The target is precorrin-2 dehydrogenase from Fusobacterium, possibly just one domain of it. Its site is a largely helical surface, rich in lysine and arginine, with adjoining strands and loops.

Target sequence: MANKFFPVSIDLNNKNVLIIGAGKIALRKTETLLNYNCNITVITKDILEEKFLELEKNNRIKIFKNQKFEEKFLENIFLVIAATDNEVLNKNISQLCMSKNVLVNNITSKDDMNVRFASIYEKDDIQIAISANANPKKAVEIKNKIKNIFEK

Starting binder, a 121-residue nanobody: QVQLVESGGGLVQPGGSLRLSCAASGIDFSNNYMGWYRQAPGKQRELVARSYPASGPTYADSVKGRFTISRDNDKSTVYLQMNSLKPEDTAVYYCNIEYGDNDSGEIDESWGQGTQVTVSS

Here is the predicted structure of the unmutated complex.
């Protein structure tokens, strides 16, 4: 059948990114985005990963603690990451974003989103994006093979 | 298959220093979280230090200012420099790699076999 996700590069410079949740997967997404010049805001009821507090202290991110997601938080947001541990909540956030043509990634689904992240290998001025249909072990295996070819 | 091998443990007097090393194979370091955990007899395993690819490391409050985590991506090795050691630092120290990627919402991890650190007064 036809592929749903078309691989592209997007410009994140000065774009507003909203992350909903503060667990392990939310942190990994946040850490990846720190390599780009984007404005990261985290909304969460509870901070599960202490690293978020250090990132806030160092002015790398902005956090709204003890805060439920509300539709008003989508104002001027380029990309949303629905990253709570509640699958139903993530689906509802994702559907709302898509209905408003806001880019959204959903960490608890393979398909309830309009943006999927790729595994990234970078060396010098080369960037290689790898998508293995949300299979992290396969994506890591392929990235390691690519690394071995480039770095001998 | 990801393999982690710790070394550098041993017996040391209070106030002494040790440098732990963890060599990894079968995995790229550059985008993954590397960390050190420890487990004293009869206690739960606890985080000691964690190295992040895009930001600075984190430390347990009990080791801040005494321990330093660092990594060498070319050697696929993470280090823990432990200074001003105390008897309560006595534990088995485990290397951990947490790997996941932008492609999925899943995270996996691997552990070393551990290296014993004993601080004897």

Residues are numbered sequentially along each chain, not by an antibody scheme. All structures and binding effects here were computed, and none was measured in a laboratory. Each mutant was made from the best design so far, the baseline, and compared with it. Swaps always refer to the binder.

The Y33H+Y52S mutant was predicted to be a far weaker binder than the baseline. Y33 in CDR1 had lain against target L27, R28 and E31, and Y52 in CDR2 against target E31 and K51. With both rings replaced, no reliable pose emerged. Lost packing was a plausible cause, though neither swap was isolated.

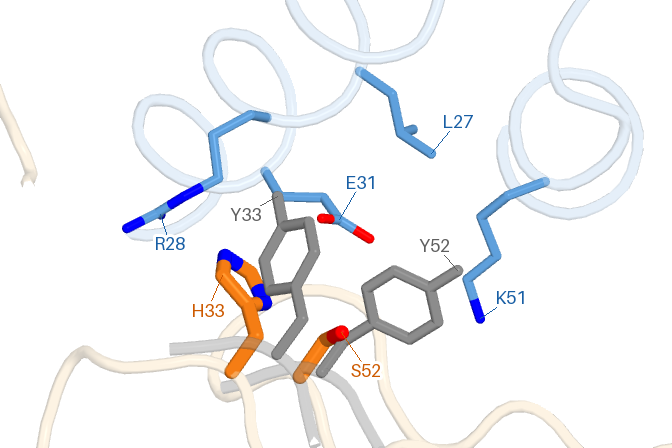
Y33H+Y52S beside target L27, R28, E31 and K51, with old side chains gray, new ones orange and target residues blue. Here and below, any dashes link polar atoms that lie close in one sampled model; the text counts only contacts that most of the models share.

Given N31I+G105N, predicted binding rose, and this became the baseline. In CDR3, G105 had only grazed target I25 and I107. N105 packed on both and hydrogen-bonded to target K29 and the target I107 backbone. In CDR1, I31 gave up the hydrogen bonds of N31. The contacts pointed to N105, whose amide both donates and accepts hydrogen bonds, but the swaps came together.

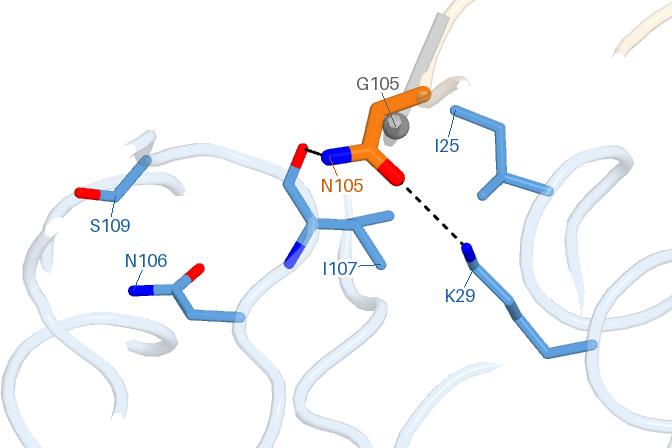
G105N with target I25, K29, N106, I107 and S109.

For S55G, the computed verdict was an impaired binder. The hydroxyl of this CDR2 serine had hydrogen-bonded to target E31 and K51. Glycine kept only faint contact with K51, and neighboring binder A54 lost its hold on target E31. A small hydroxyl seemed well suited to bridging these opposite charges.

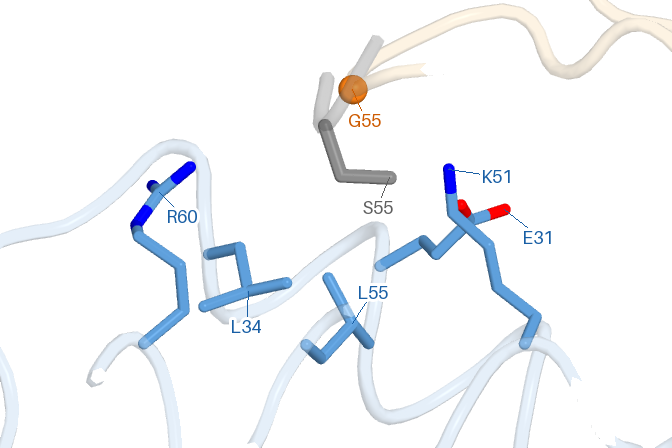
S55G with target E31, L34, K51, L55 and R60.

The N105F mutant was expected to bind more weakly than the baseline. The ring lay against target S109, K110, A134 and P136, abandoning the asparagine's contacts with target I25, K29 and I107. The new packing apparently did not compensate for leaving that partly polar niche.

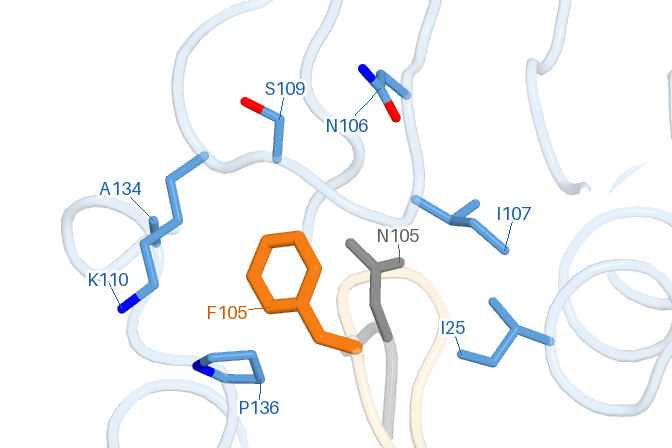
N105F with target I25, I107, S109, K110, A134 and P136.

With S55H+P57N+D101V, modelled binding dropped sharply, and no dependable pose remained. The swaps removed the S55 hydroxyl, a CDR2 proline that skimmed target E54, and a CDR3 carboxylate that hydrogen-bonded to target S119. Any of them could have contributed.

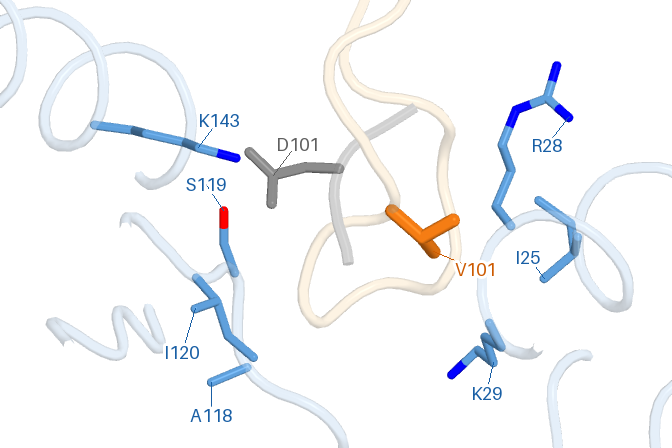
D101V with target R28, K29, A118, S119, I120 and K143.

G100S gave an equivalent binder in the prediction, so the baseline stood. In CDR3, serine packed on and hydrogen-bonded to target R28, which glycine had hardly reached. However, binder I107 lost contact with that arginine and binder D28 lost its salt bridge to target K143, perhaps cancelling the gain.

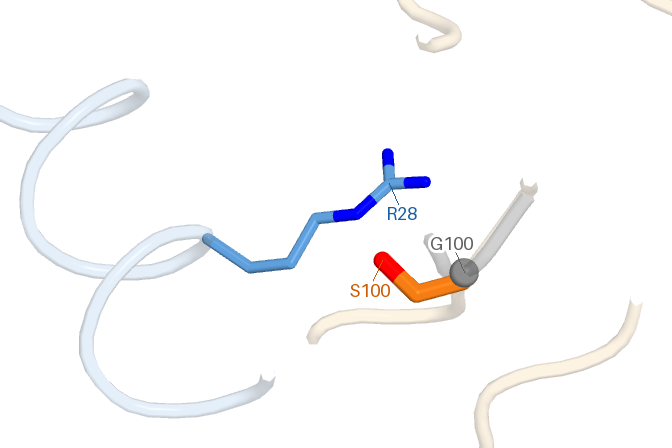
G100S with target R28.

The A54H+D101K mutant was predicted to bind about as well as the baseline and was not kept. In CDR2, H54 retained the backbone hydrogen bond to target E31 and extended its packing to target T32 and N35. K101 exchanged contacts with target S119 and V140 for one with P136. The charge reversal was tolerated, at least alongside H54.

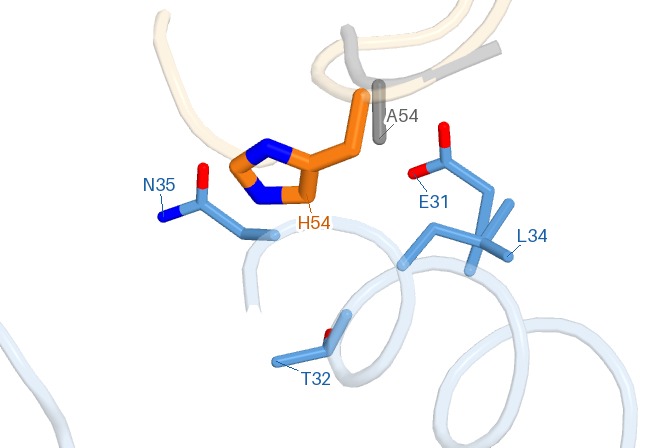
A54H with target E31, T32, L34 and N35.

Given I31N+N105S+I107V, computed binding stayed level, leaving the baseline unchanged. N31 regained its backbone hydrogen bond to target R28, S105 lost the asparagine's hydrogen bonds, and the shorter V107 in CDR3 no longer reached target I25. New CDR2 hydrogen bonds to target E31 and K51 may have helped offset the losses.

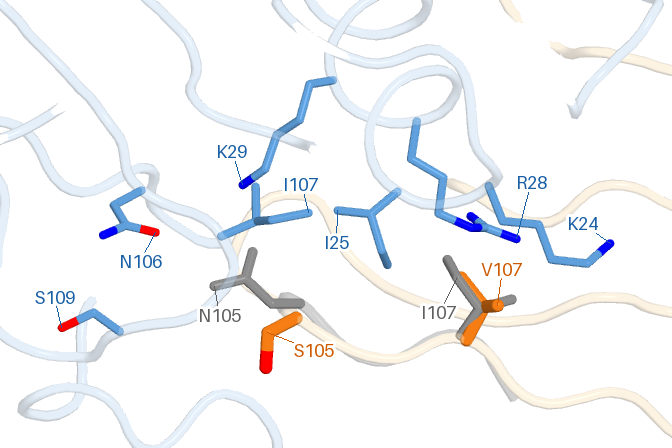
I107V+N105S with target K24, I25, R28, K29 and I107.

For N32W+Y52S, the predicted verdict was a severely impaired binder with no convincing pose. A bulky indole replaced a CDR1 asparagine that only brushed target R28, while serine again removed the ring lying on target E31 and K51. The recurrence of Y52S cast suspicion on it without proving it responsible.

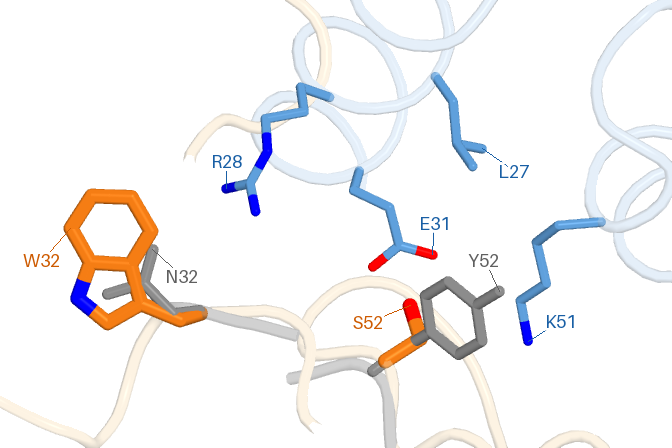
Y52S+N32W laid onto the earlier design's pose, with target L27, R28, E31 and K51.

The Y33L+N102I+E106K mutant was modelled as a stronger binder and became the baseline. In CDR3, I102 kept the backbone hydrogen bond to target K29 and packed on target K29, T32 and F117, a patch that plausibly suited a hydrophobic side chain. K106 made a backbone hydrogen bond to target R28, where glutamate had no lasting contact. L33 lost most of the tyrosine's packing, while binder Y52 gained target L27. Y33 was thus dispensable in this combination, though no swap could be credited alone.

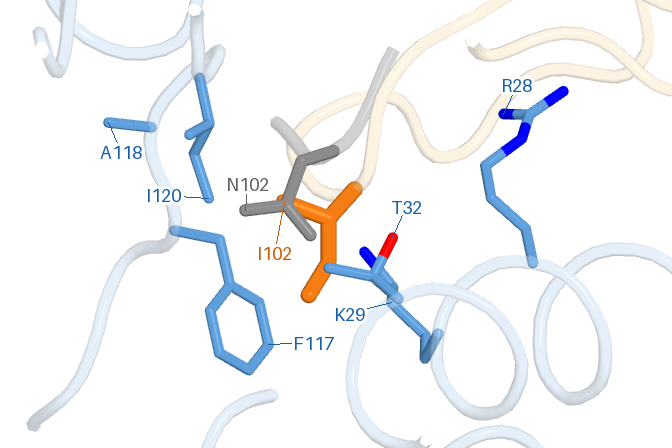
N102I with target R28, K29, T32, F117, A118 and I120.

With Y52E+S55E+S104W, expected binding fell steeply, and the binder could not be placed with confidence. Y52 and S55 had both engaged target E31 and K51, and placing carboxylates near E31 may have caused repulsion. In CDR3, tryptophan also displaced a serine that hydrogen-bonded to target R28 and touched target P136.

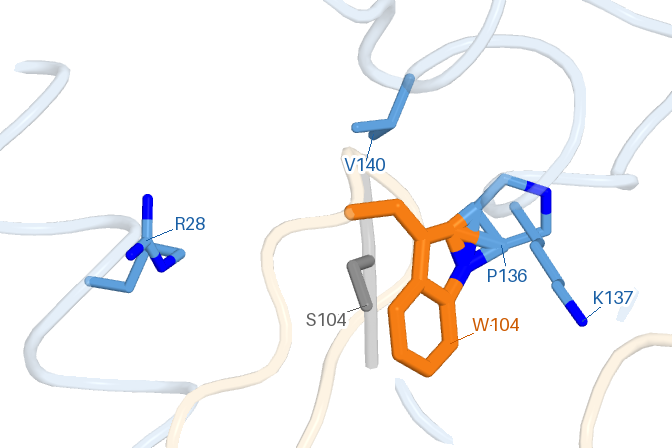
S104W with target R28, P136, K137 and V140.

Y52F+E98R+D101I gave a badly impaired binder in the model, again without a trustworthy pose. F52 kept the ring but lacked the hydroxyl. In CDR3, E98 had formed a salt bridge with target K24, and D101 with target K143. Losing both acids and adding arginine against a basic surface was a likely, though unisolated, cause.

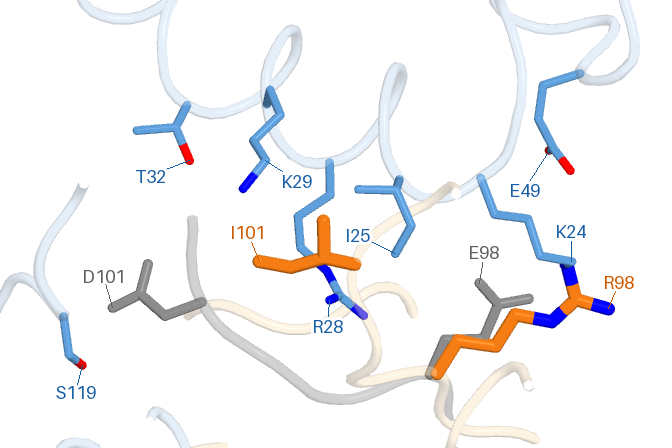
D101I+E98R laid onto the earlier design's pose, with target K24, R28, K29, E49 and S119.

The N105G mutant was predicted to be a much weaker binder than the baseline. Glycine lost the hydrogen bonds to target K29 and the target I107 backbone, and binder Y99 and D103 lost hydrogen bonds too. This reversion isolated the value of N105. Since serine had been tolerated in an earlier combination, glycine's flexibility may also have unsettled CDR3.

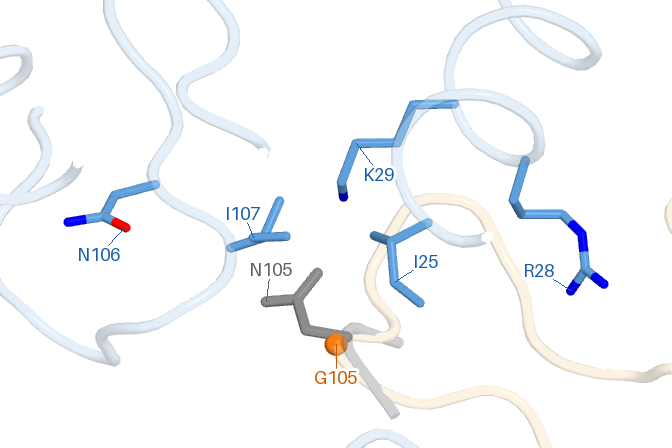
N105G with target I25, R28, K29, N106 and I107.

Given A54N+I102F+N105F, computed binding dropped. N54 reached target N35, and F102 extended its packing to target L33 and I120. F105, however, again traded the asparagine's hydrogen bonds for packing near target A134 and P136. That swap had been unfavorable alone and was the likeliest cause.

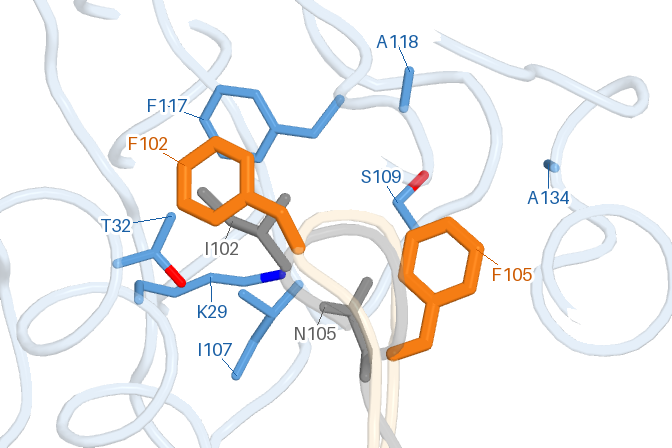
I102F+N105F with target K29, T32, I107, F117 and A134.

For D28Q+A54N+S104Y, the modelled verdict was an equivalent binder, and the baseline stayed. In CDR1, Q28 added hydrogen bonds to target K143 and N144, while N54 gained contacts with target N35 and R60. Y104 lost the serine's side-chain bond to target R28 but kept the backbone one and lay on target P136 and K137. The extra contacts brought no net benefit.

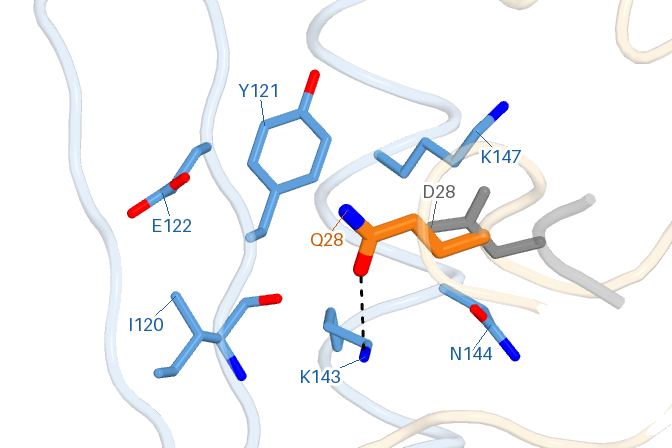
D28Q with target I120, Y121, E122, K143, N144 and K147.

The D28T+I102Y+D108L mutant was expected to bind far more weakly than the baseline. T28 moved from target K147 to K143 and N144, and L108 in CDR3 gained target P136. Y102 stopped packing on target K29, and binder Y99, D101 and D103 all lost hydrogen bonds. A poorer fit of CDR3 was plausible, but no single swap could be blamed.

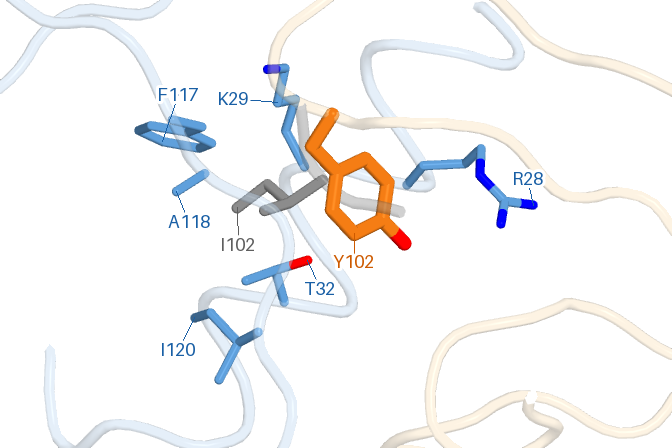
I102Y with target R28, K29, T32, F117, A118 and I120.

With D28N, predicted binding rose, making this the baseline. Aspartate had rested on target K147, whereas asparagine only skimmed target V140, E141 and N144, so its own contacts did not explain the gain. Binder S30 newly packed on target V140 and hydrogen-bonded to target K143, suggesting that CDR1 had settled differently.

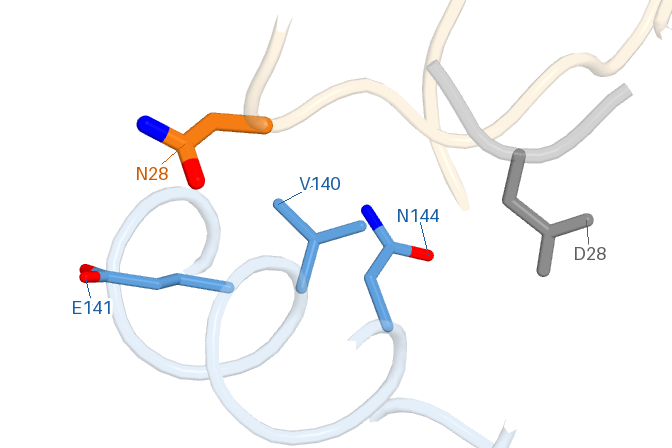
D28N with the old binder laid onto the new pose, beside target V140, E141 and N144.

S104T gave an impaired binder in the prediction. Serine had hydrogen-bonded to target R28 through both backbone and side chain and packed on target P136. Threonine made only a backbone bond to target K29, and binder S30 lost its new contacts. Since tyrosine had been tolerated in combination, branching close to the backbone seemed a likelier problem than size.

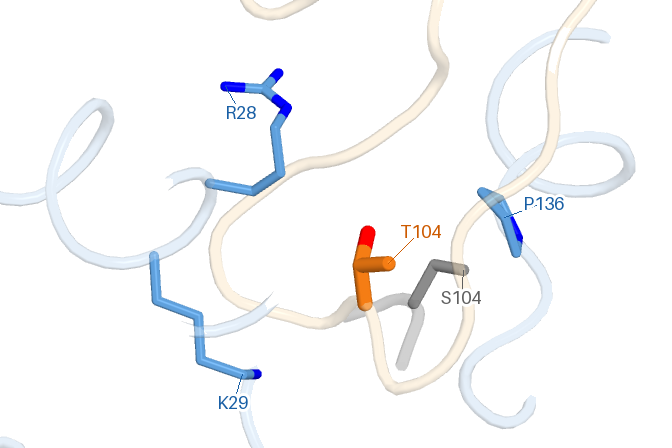
S104T with target R28, K29 and P136.

The best design carried D28N+N31I+Y33L+N102I+G105N+E106K. It was predicted to bind far better than the starting nanobody, with a confidently modelled interface.

Final sequence: QVQLVESGGGLVQPGGSLRLSCAASGINFSINLMGWYRQAPGKQRELVARSYPASGPTYADSVKGRFTISRDNDKSTVYLQMNSLKPEDTAVYYCNIEYGDIDSNKIDESWGQGTQVTVSS

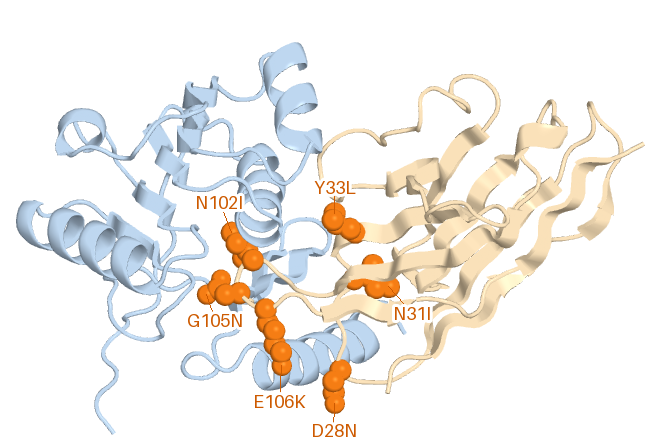
The whole final complex, with the target pale blue, the binder pale orange and side chains that differ from the start as orange spheres.

Overall, the predictions favored a CDR3 fitted closely around target R28 and K29. The clearest preference was for asparagine at binder 105, hydrogen-bonding to target K29 and the target I107 backbone. Serine at 104 engaged target R28, and isoleucine at 102, adopted alongside other swaps, covered target K29, T32 and F117. Binder E98 and D101 paired with target R28 and K143, although the acid at 101 was not always required.

In CDR2, the predictions favored a small hydroxyl at 55 between target E31 and K51. They also supported keeping Y52, since every mutant lacking it lost its pose, though always with other swaps present. In CDR1, neutral asparagine was preferred to aspartate at 28, with binder S30 meeting target V140 and K143.

The single swaps to avoid were glycine or phenylalanine at 105, glycine at 55 and threonine at 104. Extra contacts at 54 or 100 brought no predicted gain in the mutants tried, and added bulk was generally a poor exchange for well-placed hydrogen bonds.